The starting design is a 113-residue nanobody, modelled against a copper-binding protein from an Acidobacteriota bacterium. It meets the target largely through CDR2 and the neighbouring framework.

Target sequence: MGPPGYPPPVMNQPYPATGIVVLINRQEGWIEINHDEIKGLMPAMQMEFWVKDKALLDNAKAGDRVDFTIIETPKGEYLTELRRATSNSPSP

Starting nanobody: DVQLQASGGGSVQAGGSLRLSCVASQNLDIFKNFGWYRQVPGSQRERVALIHGTFIKYAGSVEGRFTISRDNAKNSIYLQMNNLKPEDSAVYYCRALGSGDYWGQGTQVTVSS

Predicted starting complex, target first:
């Protein structure tokens, strides 16, 4: 049995994600996150995400644990929602 | 001290192929992931390919046309680019991420119609 894989991404579908912010580049409009597994998309890793709106980057800083949403596009993954996990995360 | 040297760019006609190379000054096993990026002046940098262990992901715009690979014996990461289009014209950068974040100097790809 070969190594596990991930299915092809579904374009324009939101993928919820979590992780710890590593670096923010507000001038260029991207954020680097050491993220947990994004189910159905990719394993846990550190990578950068471009933001749809640079104002989202005002809501976090390096070292913060964040909840975020990405959308797959032909040009890559764009982060469309970002919030700091400042207290206990509710359990569903 | 890690250095990445990118090469293999050039000018080709649409439909042609190029193979980019990125040679690291260190063994590839010290890094967590590798990528190829491209940028046209005045535009946002785009990640075109990523390799993390056995996981490989491509940008949708290059899926089926580009292939990232590695050769540990040569400390090298490659990007095979087939069926090139004018919109693929850019400076291409390799990246290696480990304890540090390292970028190659770039290699120009120009695709004429």

Numbering runs sequentially along each chain, not by an antibody scheme. The binder's L50, H52 and F55 gather around target M45, and F55 also reaches Y6, M42 and P43. Around this nonpolar patch, binder R47, K57 and R95 form salt bridges with the target's glutamates E32, E48, E72 and E77, while binder Y37 hydrogen bonds to E48.

Every structure here, and every rise, fall or standstill in binding, is computed rather than measured. Each candidate is built on, and compared with, the best design so far, the incumbent.

## Candidate 1: T54D and A59V

Incorporating T54D and A59V is predicted to boost affinity. In CDR2, alanine 59 only grazes target P74, whereas the larger valine rests against K75. Position 54 has no lasting contact before or after. A better fit against the target's loop is the likely explanation, though the replacements are not tested separately. Both carry forward.

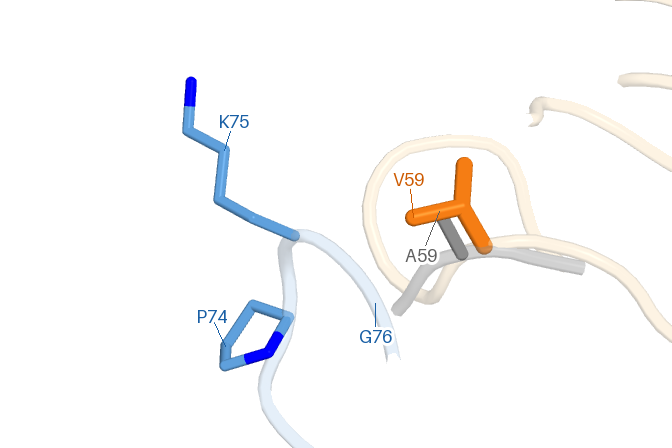
A59V beside target P74, K75 and G76, with the old side chain gray, the new one orange and target residues blue. These views use one predicted model apiece and draw its polar contacts as dashes; some don't hold up in repeat predictions, and the text doesn't count them.

## Candidate 2: N33Q and V59A

N33Q and V59A leave the binder's modelled hold on the target far looser. In CDR1, asparagine 33 hydrogen bonds to the backbone of target Q46; the longer glutamine merely brushes M47 and E48. Alanine 59 gives up the contact with target K75. The whole binder also shifts, costing Y37 its hydrogen bond and R95 its salt bridge to target E48, and parting K57 from target L41. Neither replacement is kept.

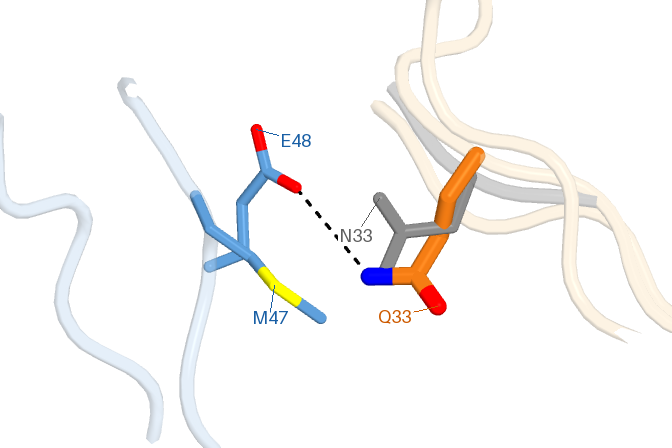
N33Q near target M47 and E48, with the old binder laid onto the new pose.

## Candidate 3: F55S and R95G

The computed outcome for F55S with R95G is a large loss. Serine removes the ring lying against target Y6, M42, P43 and M45, while glycine removes CDR3's salt bridges to target E32 and E48. This candidate cannot be placed reliably on the target, so its new contacts are unknown.

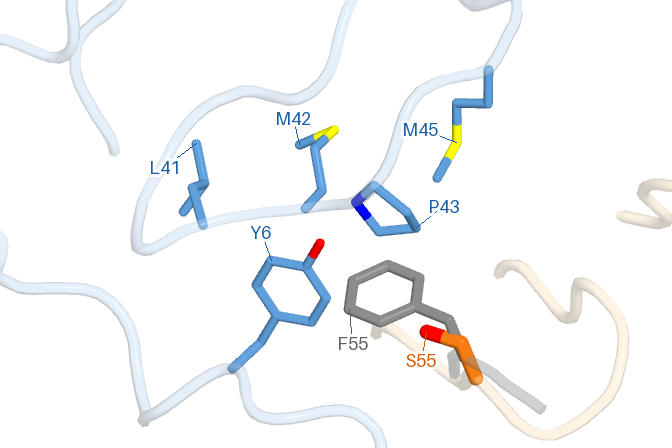
F55S laid onto the earlier design's pose, among target Y6, M42, P43 and M45.

## Candidate 4: K57R

Here is the call for K57R: predicted binding is about flat. The CDR2 lysine lies along target L41 and M42 and pairs with E72 and E77. Arginine keeps the E77 bridge and trades the rest for contact with P9 and a hydrogen bond to the L41 backbone. The exchange appears roughly even, and lysine stays.

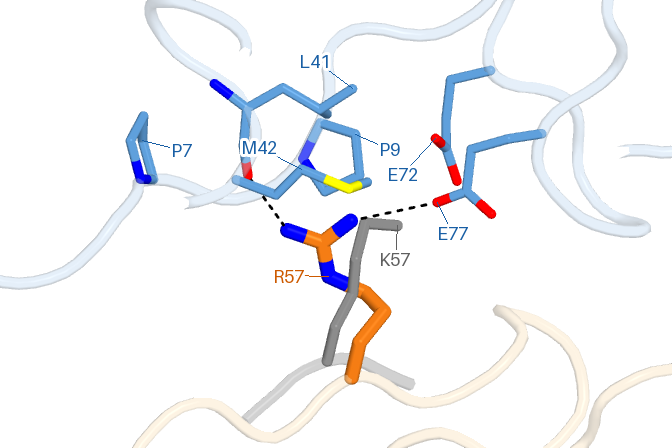
K57R with target P9, L41, M42, E72 and E77.

## Candidate 5: K57Y

If we introduce K57Y, we can expect looser binding. Tyrosine leans on target E77 and hydrogen bonds to it, but loses lysine's salt bridges and its contacts with L41 and M42. Since arginine is tolerated, this acidic corner seems to prefer a positive charge to a neutral hydrogen bond donor.

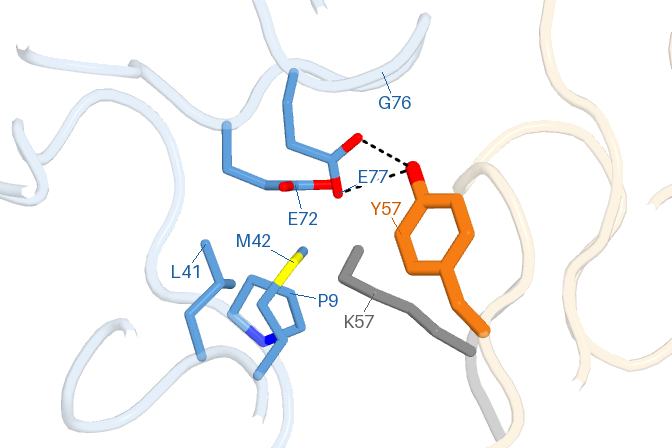
K57Y with target L41, M42, E72 and E77.

## Candidate 6: D54Q

As a result of D54Q, computed affinity is neither noticeably gained nor lost. Aspartate at this CDR2 position has no persistent partner, and glutamine only skims target P3. A side chain so peripheral probably has little to contribute, and the incumbent keeps D54.

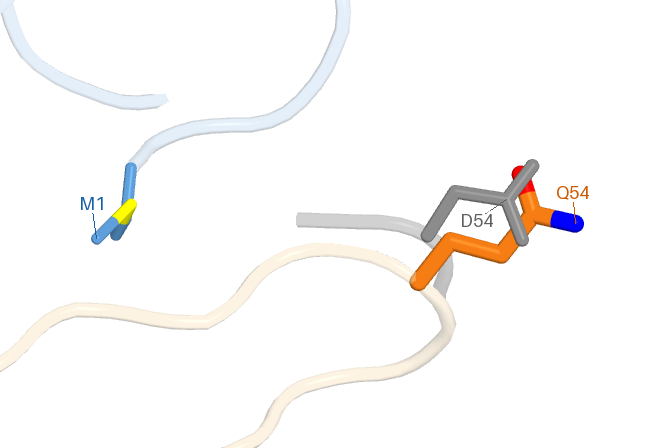
D54Q shown with target M1.

## Candidate 7: F55A and L97K

Incorporating F55A and L97K is expected to reduce affinity sharply, and no dependable bound arrangement emerges. Alanine is nonpolar but much too small to replace a ring spanning target Y6, M42, P43 and M45. In CDR3, lysine puts a charge where leucine sits against target Q46. Either replacement, or both, could be responsible.

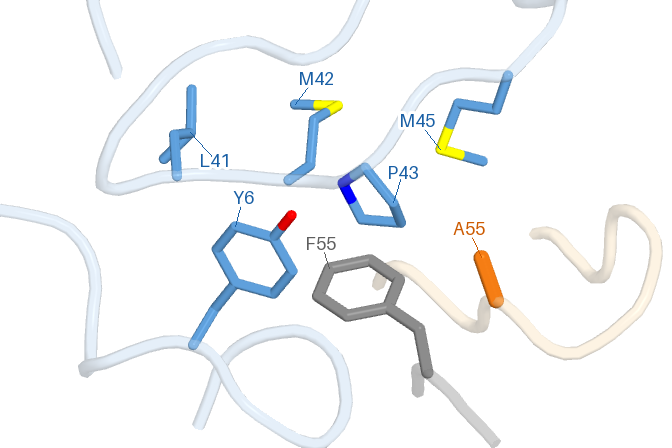
F55A among target Y6, L41, M42, P43 and M45.

## Candidate 8: L50T

L50T leaves the predicted hold far looser than the incumbent's. This CDR2 leucine nestles against target M45, a good match of hydrophobic side chains. With the shorter, more polar threonine, the binder's placement becomes uncertain. The replacement comes alone, which suggests that covering M45 is central to the interface.

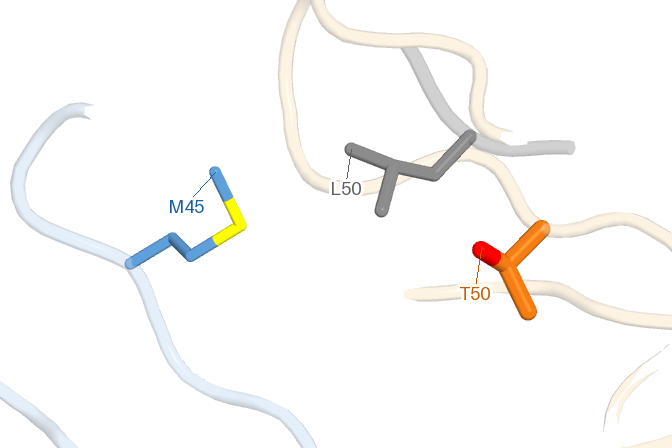
L50T beside target M45.

## Candidate 9: N33S and I56W

The modelled outcome for N33S with I56W is a gain over the incumbent. Isoleucine 56 in CDR2 makes no sustained contact, but tryptophan's broad ring reaches G2, P3 and P4 at the target's N terminus. Serine 33 loses the hydrogen bond to target Q46 and just brushes M45, and binder K57 slips off target L41. Aromatic rings sit well on proline, so the new surface plausibly outweighs those losses, though serine may contribute too. Both carry forward.

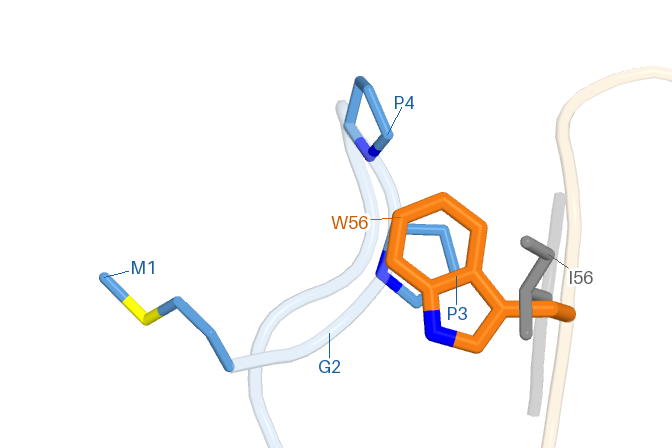
I56W with target M1, G2, P3 and P4.

## Candidate 10: R95H

The call for R95H is that predicted binding is up. The CDR3 arginine forms salt bridges with target E32 and E48, while histidine makes no regular contact at all, so the contacts do not explain the improvement. H95 joins the incumbent.

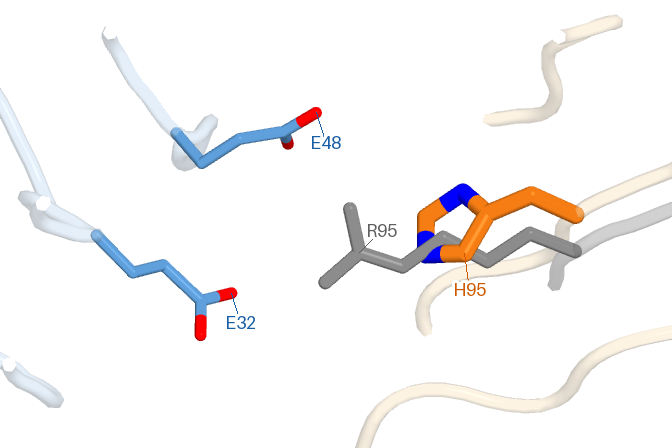
R95H with target E32 and E48.

## Candidate 11: H52V

If we introduce H52V, the prediction is looser binding. In the incumbent, this CDR2 histidine both touches target M45 and hydrogen bonds to the backbone of A44. Valine keeps the nonpolar contact, but its side chain cannot make that bond. This likely accounts for the decline, despite a backbone hydrogen bond gained between binder S61 and target P74.

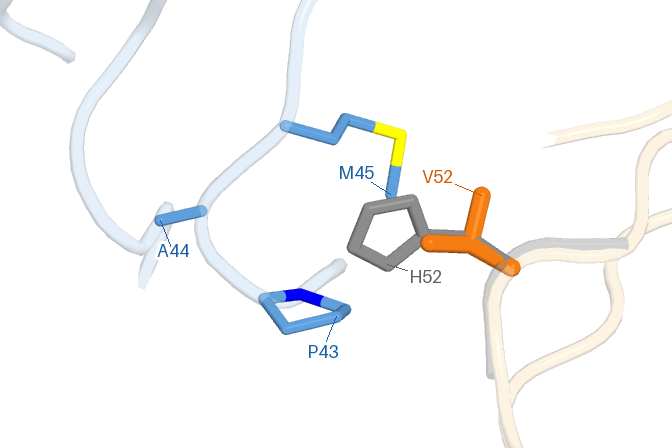
H52V beside target P43, A44 and M45.

## Candidate 12: V59T and D101Y

As a result of V59T and D101Y, a great deal of predicted affinity is lost. Threonine 59 swaps valine's contact with target K75 for hydrogen bonds to the backbone of P74 and G76. In CDR3, tyrosine 101 replaces a negative charge near target E32 with a hydrogen bond and close contact. These changes look reasonable and do not explain so large a drop.

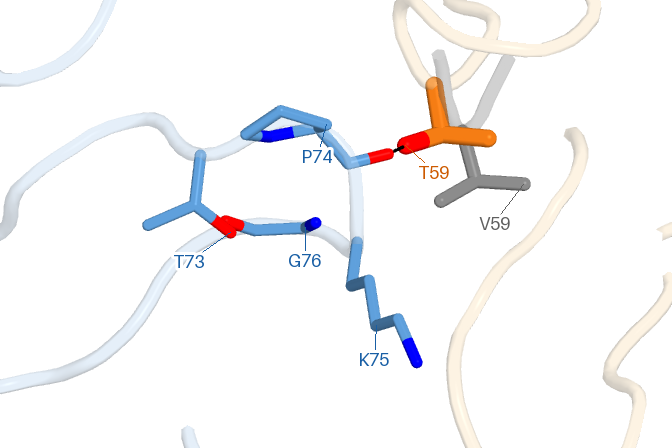
V59T beside target T73, P74, K75 and G76.

## Candidate 13: L50G and V59R

Incorporating L50G and V59R is predicted to cut affinity steeply, leaving no trustworthy model of the complex. Glycine removes the side chain covering target M45, and arginine brings a positive charge toward target K75. Given the L50T result, losing leucine could be enough, so arginine's own effect is unclear.

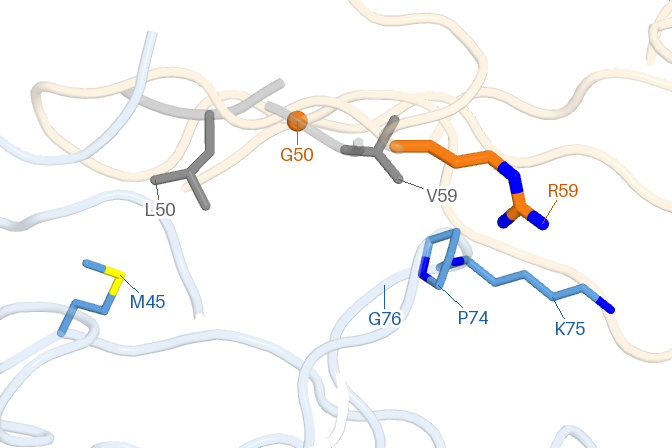
V59R and L50G with target M45, P74, K75 and G76.

## Candidate 14: F55Y and L97W

F55Y and L97W leave the computed hold much looser. Tyrosine keeps phenylalanine's contacts with target P3, Y6, M42, P43 and M45, and adds a hydrogen bond to the L41 backbone. Tryptophan, like leucine, sits against target Q46. The contacts offer no explanation, though burying a hydroxyl or accommodating the larger ring might carry a cost.

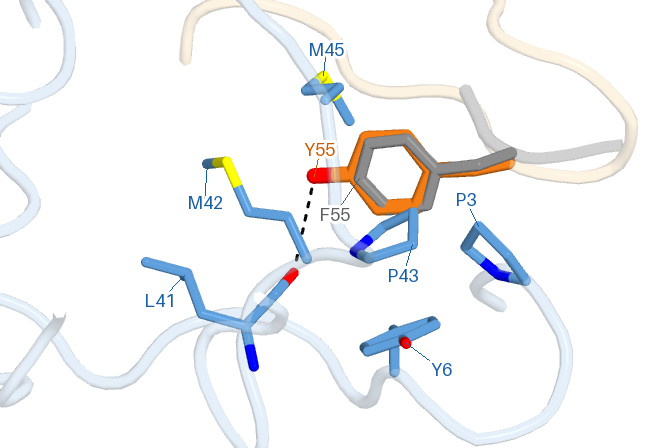
F55Y among target P3, Y6, L41, M42, P43 and M45.

## Candidate 15: F55I and K57W

The expected outcome for F55I with K57W is a heavy loss, with no convincing bound position. Isoleucine offers the target's proline and methionine patch a branched chain instead of a flat ring. Tryptophan adds bulk and removes the charge that pairs with target E72 and E77. Both could plausibly do harm.

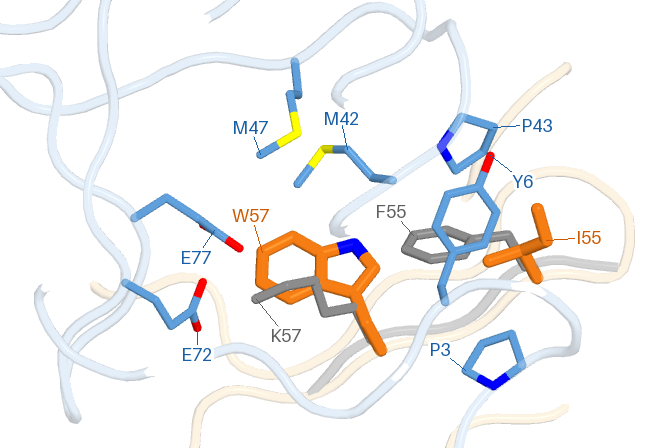
F55I and K57W laid onto the earlier design's pose, with target Y6, M42, P43, E72 and E77.

## Candidate 16: F55G

For F55G, the call is that modelled binding is far down. Glycine leaves no side chain to meet target P3, Y6, M42, P43 and M45, and the binder no longer settles into a credible pose. With position 55 changed alone, this is the clearest evidence that its ring anchors the interface.

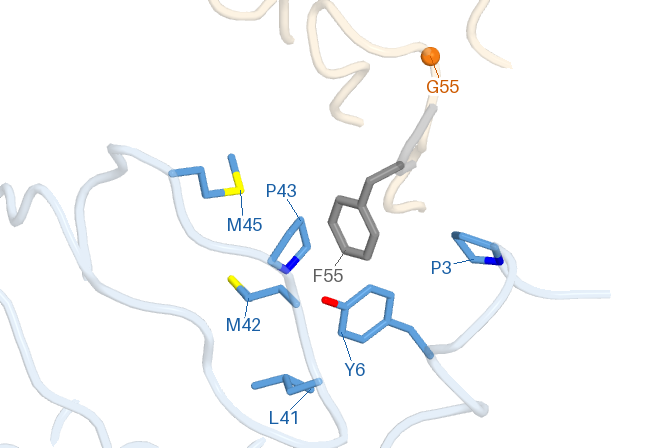
F55G laid onto the earlier design's pose, among target P3, Y6, M42, P43 and M45.

## Candidate 17: W56L and K57Y

If we introduce W56L and K57Y, we see much looser binding in the prediction. Tryptophan 56 lies against target G2 and P3, whereas leucine scarcely reaches P3. Tyrosine 57 turns the salt bridges to target E72 and E77 into hydrogen bonds and loses contact with L41 and M42. K57Y alone hurts an earlier incumbent, and the smaller side chain at 56 may deepen the damage.

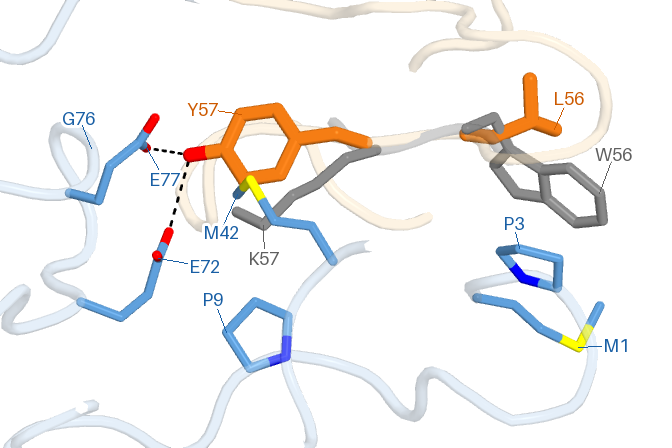
K57Y and W56L with target P3, M42, E72 and E77.

## The final design

The best design is candidate 10, which carries N33S, T54D, I56W, A59V and R95H. It is predicted to bind far better than the starting nanobody, and its interface is modelled with confidence.

Final sequence: DVQLQASGGGSVQAGGSLRLSCVASQNLDIFKSFGWYRQVPGSQRERVALIHGDFWKYVGSVEGRFTISRDNAKNSIYLQMNNLKPEDSAVYYCHALGSGDYWGQGTQVTVSS

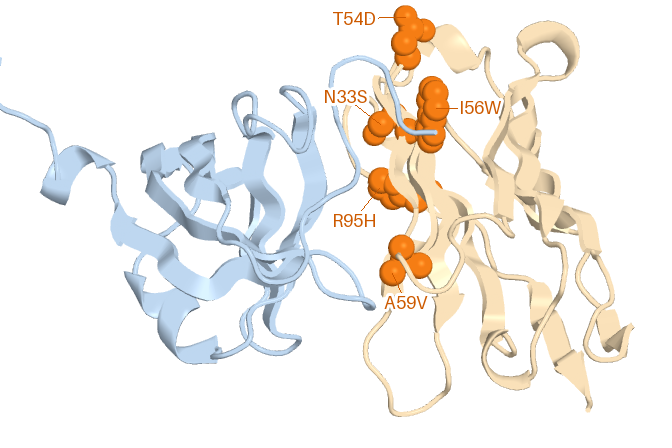
The whole final complex, with the target pale blue, the binder pale orange and side chains that differ from the start as orange spheres.

## What this target wants

The predictions favor a CDR2 that covers the target's methionines and prolines. That means leucine at binder position 50 against M45, phenylalanine at 55 across the wider patch, and histidine at 52, which adds a hydrogen bond to the target's backbone. Tryptophan at 56 and valine at 59 appear to extend this footprint, although each arrives alongside another replacement.

Around that core, the favored design meets the target's glutamates with lysine at binder position 57, where arginine does about as well. Framework Y37 and R47 engage target E48 at both start and finish, but neither is ever varied. Not every salt bridge is worth keeping, since histidine is preferred to arginine at binder position 95, while position 54 accepts aspartate or glutamine about equally.

The predictions argue against shrinking binder L50 or F55, removing the hydrogen bond from H52, or neutralizing K57. They also give little reason to chase extra hydrogen bonds for their own sake, as candidates that add them can still fare much worse.